# An 81-residue minibinder and its interface with an archaeal protein

The starting design was a helical minibinder that laid its second and third helices against the target, an archaeal polymerase nucleotidyl transferase domain-containing protein.

Target sequence: MDRKKALIKDLSIFKNKINKKYSVDKMIFFGSRAKGKPKKDSDIDMVIVSKYFQGKKFRYRPLGMYTYWNLDYPVDFLCYTPEEFDKLKNQVTIVKEAVKEGIEI

Starting binder sequence: SEIIRRALALFEQLVREAREVGDMEYVRVLQRFFADYQRKSRALAPRGAAAQARLARIVYKKLQRILGVFRREEREERARQ

Every structure and binding outcome described here came from computation, and none was measured.

The binder surrounded the target's Arg59 with salt bridges from Asp23, Glu73 and Glu74 and packing from Tyr26, Val69 and Phe70. Nearby, binder Val29, Phe33 and Ile66 covered a helical surface formed by target Leu63 and Tyr66. Each step mutated the incumbent, the best binder so far, and was judged against it.

## The flanks of the interface

In step 1, phenylalanine in place of Arg65 was evaluated for binding, and the predicted effect was neutral. The arginine, on helix 3, had formed a salt bridge with target Asp43. Phenylalanine could not supply that charge, but the variant had no reliable placement to explain the tolerance. Arginine stayed.

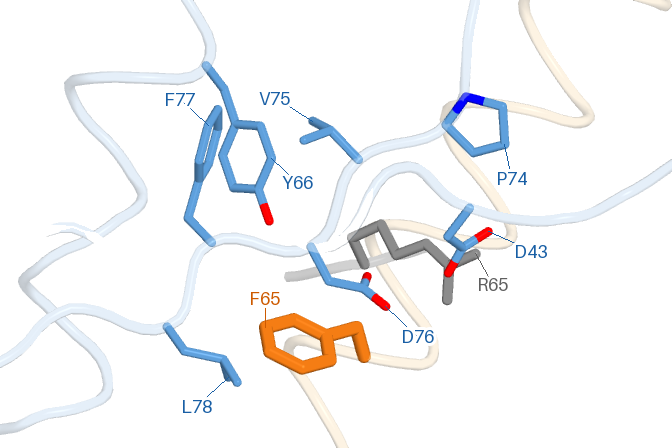
Phenylalanine (orange) in place of Arg65 (gray), with target residues including Asp43 and Asp76 in blue. Only one of the repeated predictions is pictured each time, with dashes for its possible hydrogen bonds; the text counts only contacts that most of the models share.

In step 2, arginine in place of Glu25 appeared to have no effect on predicted binding. This helix 2 glutamate had rested against target Tyr60, which arginine only grazed, suggesting that the contact mattered little. The incumbent stood.

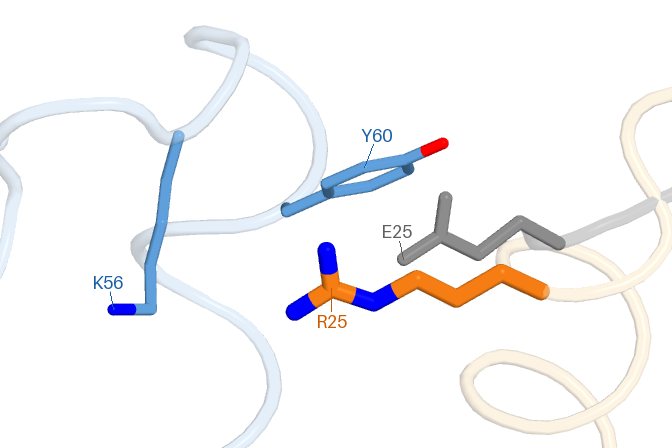
Arginine in place of Glu25, with target Lys56 and Tyr60.

## The middle of helix 3

For step 3, the computed guess was that glutamine in place of Ile66 greatly strengthened binding. Isoleucine had packed against target Leu63 and Tyr66; glutamine kept the leucine contact and hydrogen-bonded to the backbone of target Arg59. Binder Phe33, Lys61 and Val69 also gained contacts with target Leu63, Asp43 and Phe58, respectively. The neutral amide may have satisfied a backbone group while letting both helices settle. This variant became the incumbent.

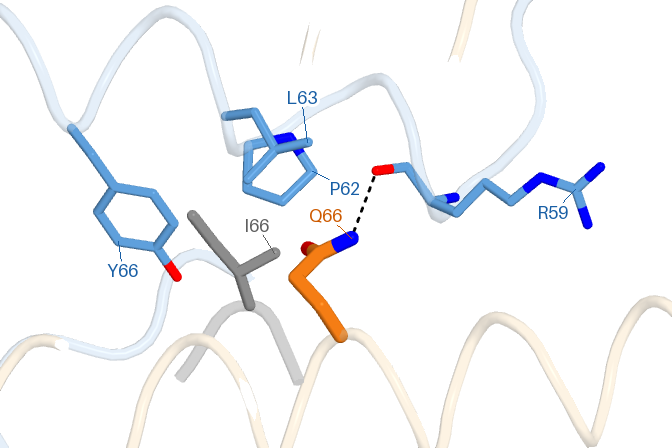
Glutamine in place of Ile66, with target Arg59, Pro62, Leu63 and Tyr66.

In step 4, arginine in place of Lys61 made for an essentially unchanged binder in the prediction. It preserved the salt bridge to target Asp43 and reached the target's Pro74 and Asp41 backbone, while binder Tyr26 lost target Leu63. These changes may have offset one another, and lysine was retained.

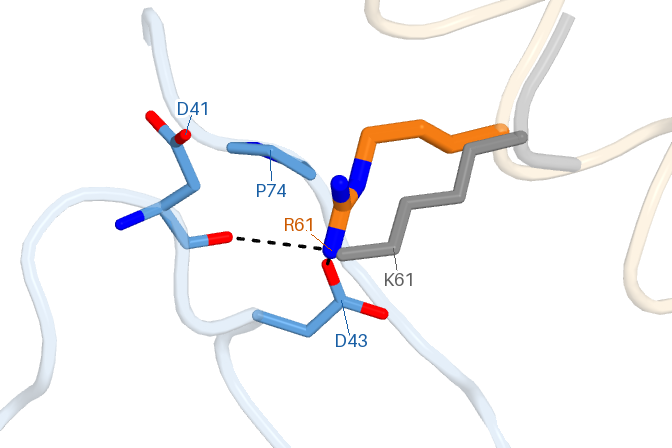
Arginine in place of Lys61, with target Asp41, Asp43 and Pro74.

## Helix 2 and the preceding loop

In step 5, our model suggested that alanine in place of Asp23 did not affect recognition. The loop aspartate had paired with target Arg59 and hydrogen-bonded to target Tyr60, whereas alanine hardly reached the arginine. New contacts to that tyrosine from the binder's Val29 and Tyr26 backbone perhaps compensated. Aspartate stayed.

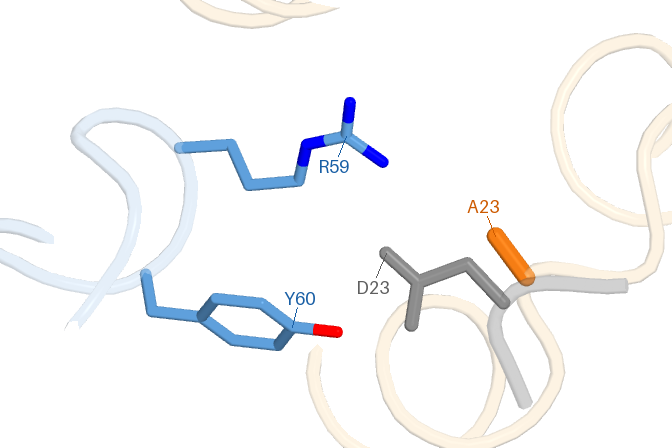
Alanine in place of Asp23, with target Arg59 and Tyr60.

Step 6 concerned phenylalanine in place of Leu30: predicted binding worsened sharply. Leucine had only brushed target Leu63, and the ring pressed against it. However, binder Glu25, Phe33 and Asp36 lost their packing on target Tyr60, Leu63 and Thr67, so the added bulk probably displaced helix 2. The mutation was dropped.

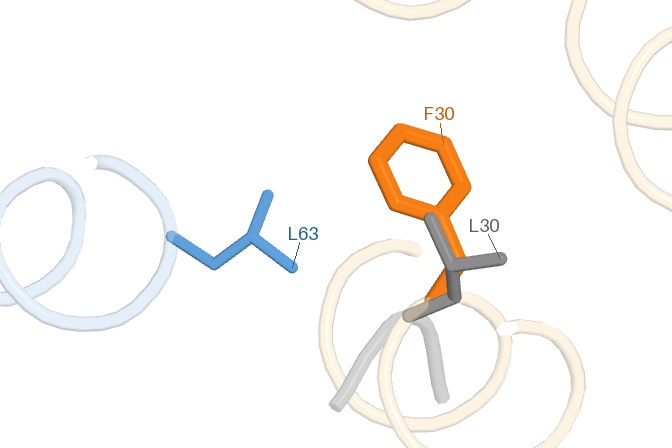
Phenylalanine in place of Leu30, with target Leu63.

## Along helix 3

In step 7, valine in place of Ile58 and aspartate in place of Phe70 were evaluated together, and the computed call was strongly unfavorable. The original residues had packed against target Pro74 and Arg59, respectively. Both mutations removed nonpolar surface, a plausible cause, but the variant's position was uncertain and their effects could not be separated. Neither was kept.

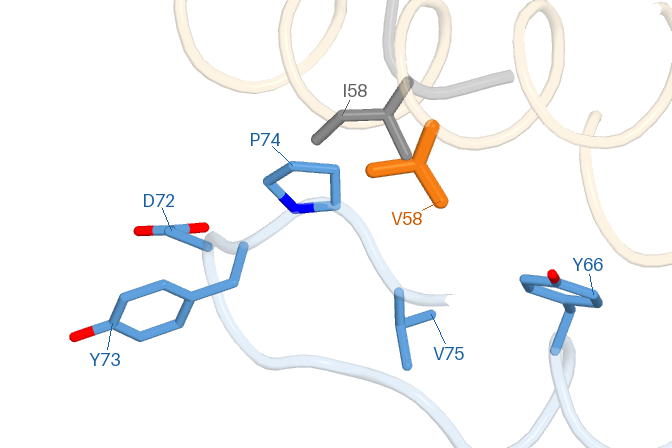
Valine in place of Ile58, with target residues including Asp72, Tyr73 and Pro74.

In step 8, asparagine in place of Lys61 with tryptophan in place of Gln66 appeared to impair modelled binding severely. Asparagine gave up the salt bridge to target Asp43. Tryptophan lay against target Leu63 and Tyr66 but lacked glutamine's backbone hydrogen bond. Either polar loss, or the ring's bulk, could have been responsible, and the pair was discarded.

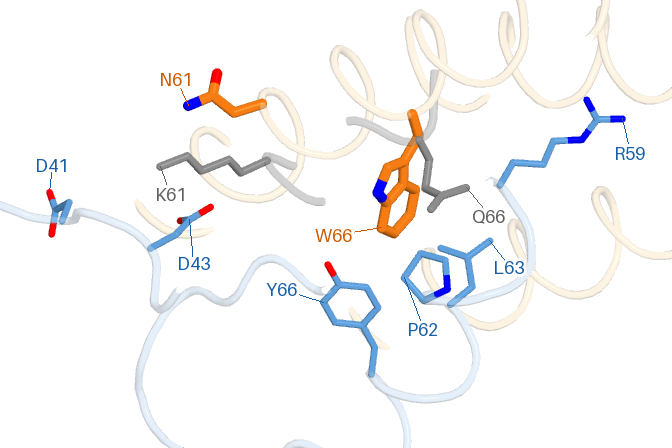
Tryptophan in place of Gln66 and asparagine in place of Lys61, with target residues including Asp43, Leu63 and Tyr66.

For step 9, the model's guess was that isoleucine in place of Glu73 greatly weakened binding. Glutamate had hydrogen-bonded to the backbone of target Phe58 and Arg59 while pairing with the arginine's charge. No dependable arrangement emerged for the variant, but a hydrocarbon side chain could do neither job, which likely explained the loss. Glutamate remained.

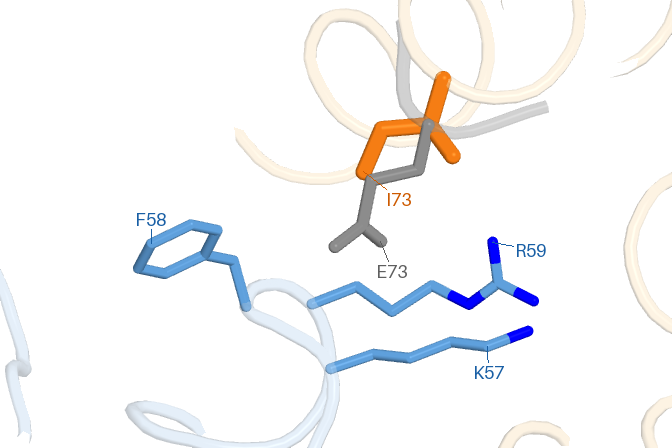
Isoleucine in place of Glu73, laid onto the earlier design's pose, with target Lys57, Phe58 and Arg59.

## Facing the target's helical surface

In step 10, glutamine in place of Asp23 made for a far worse predicted binder and was set aside. Aspartate had engaged target Arg59 and Tyr60, while the variant could not be placed with confidence. Since alanine had been tolerated, lost charge alone did not explain the result.

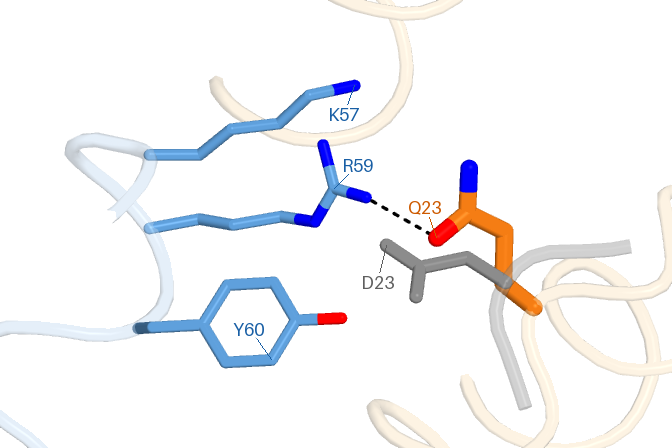
Glutamine in place of Asp23, with target Lys57, Arg59 and Tyr60.

In step 11, our model suggested that valine in place of Asp23 with tyrosine in place of Asp36 left recognition about the same. Valine, like alanine, only skimmed target Arg59, and the same new contacts to target Tyr60 appeared. On helix 2, tyrosine kept aspartate's packing against target Thr67 and added a hydrogen bond to its backbone. Gains and losses may have balanced, and the incumbent stood.

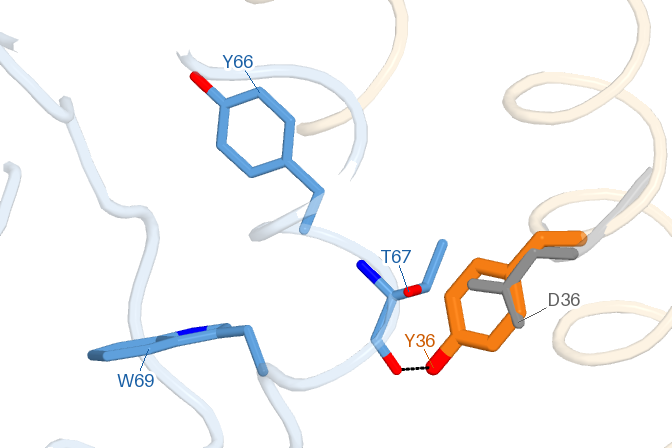
Tyrosine in place of Asp36, with target Tyr66, Thr67 and Trp69.

Step 12 concerned glutamate in place of Tyr26: predicted binding fell steeply. This helix 2 ring had lain against target Arg59 and Tyr60. The variant's contacts were unresolved, but a carboxylate presumably could not replace that broad packing surface, even beside an arginine. Tyrosine stayed.

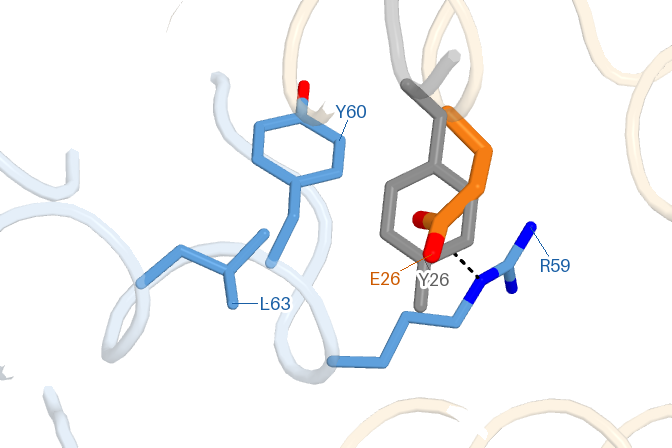
Glutamate in place of Tyr26, with target Arg59, Tyr60 and Leu63.

In step 13, glutamate in place of Gln66 and phenylalanine in place of Glu74 were evaluated, and the prediction was strongly unfavorable. The new glutamate still touched target Leu63 but lost the backbone hydrogen bond, perhaps because it lacked the amide's donor. Further along helix 3, phenylalanine found no lasting partner, and binder Glu77 took over the salt bridge to target Arg59. Neither mutation could be blamed alone, and both were dropped.

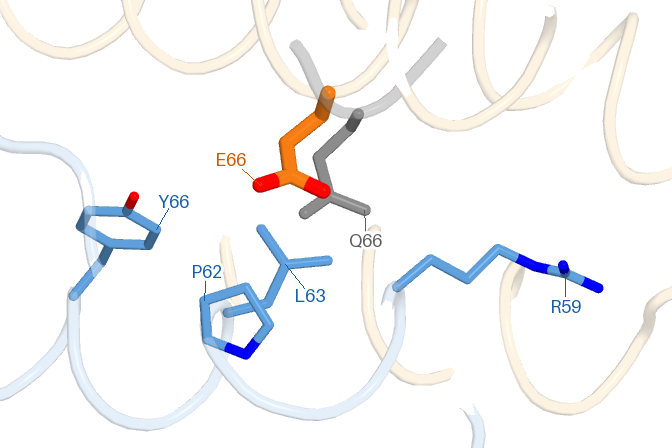
Glutamate in place of Gln66, with target Arg59, Pro62, Leu63 and Tyr66.

## Around target Tyr66 and Pro74

In step 14, phenylalanine in place of Arg57 with alanine in place of Lys62 appeared to improve predicted binding greatly. Both sat on helix 3. Arginine had made no stable contact, whereas phenylalanine packed against target Asp41 and Pro74; alanine kept lysine's contact with target Tyr66. A ring against proline and a compact neighbor for tyrosine may both have helped, though neither was tested alone. The pair entered the incumbent.

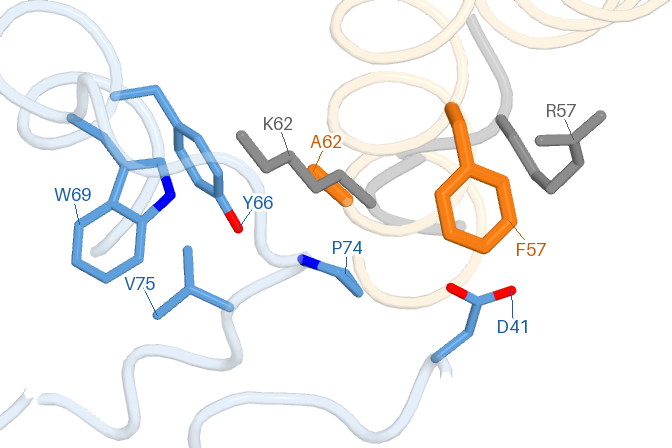
Alanine in place of Lys62 and phenylalanine in place of Arg57, with target residues including Asp41, Tyr66 and Pro74.

For step 15, the computed guess was that glutamate in place of Arg32 left binding unchanged. Neither residue at this helix 2 position consistently touched the target, which probably made the charge reversal harmless. It was not adopted.

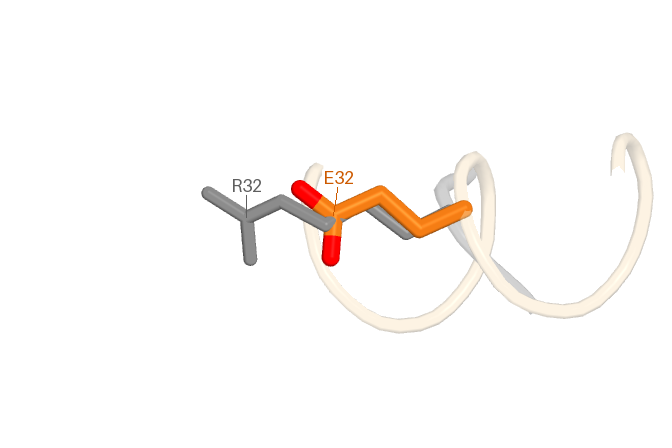
Glutamate in place of Arg32, with no target residue close enough to draw.

In step 16, leucine in place of Phe33 with methionine in place of Ile58 made for a binder of similar predicted strength. Leucine retained target Leu63 but not Tyr66, while methionine covered target Asp72, Tyr73 and Pro74 as isoleucine had. Binder Lys40 lost hydrogen bonds to the target backbone as binder Tyr26 gained contacts, possibly an even trade. The incumbent was retained.

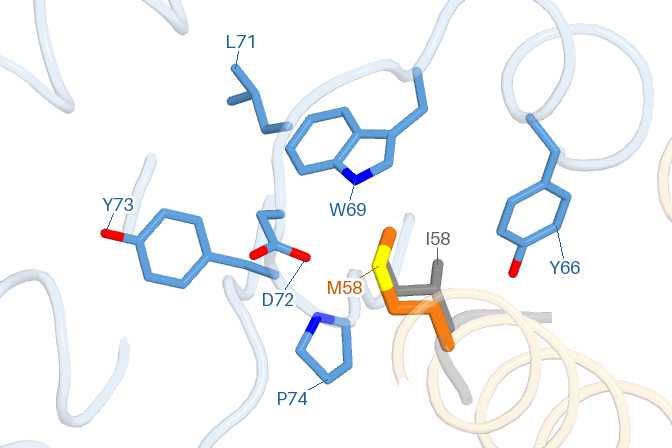
Methionine in place of Ile58, with target residues including Asp72, Tyr73 and Pro74.

## The whole interface

The best design came from step 14 and carried Phe57, Ala62 and Gln66. It was predicted to bind far better than the start, with a confidently modelled interface.

Final binder sequence: SEIIRRALALFEQLVREAREVGDMEYVRVLQRFFADYQRKSRALAPRGAAAQARLAFIVYKALQRQLGVFRREEREERARQ

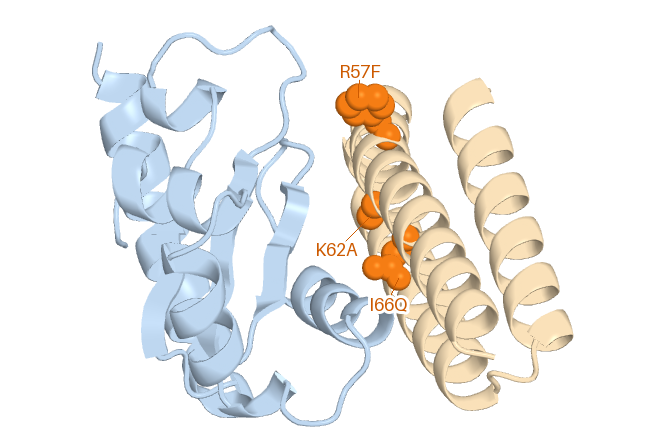
The final complex, with the target pale blue, the binder pale orange and side chains differing from the start as orange spheres.

The predictions favored a binder that enclosed target Arg59 with an aromatic Tyr26 and an acidic Glu73, supported by Phe70 and Glu74, which were changed only in pairs. At binder position 66 they favored a neutral amide, although its backbone hydrogen bond was absent from the final model. They also favored aromatic Phe57 together with small Ala62, while a hydrophobic residue at binder position 58 covered target Pro74 and a positive one at 61 met target Asp43.

Binder positions 25 and 32 tolerated charge reversal. The changes to avoid, by these predictions, were a bulky ring at binder position 30, glutamine at 23, an acid at 26 and a hydrocarbon side chain at 73.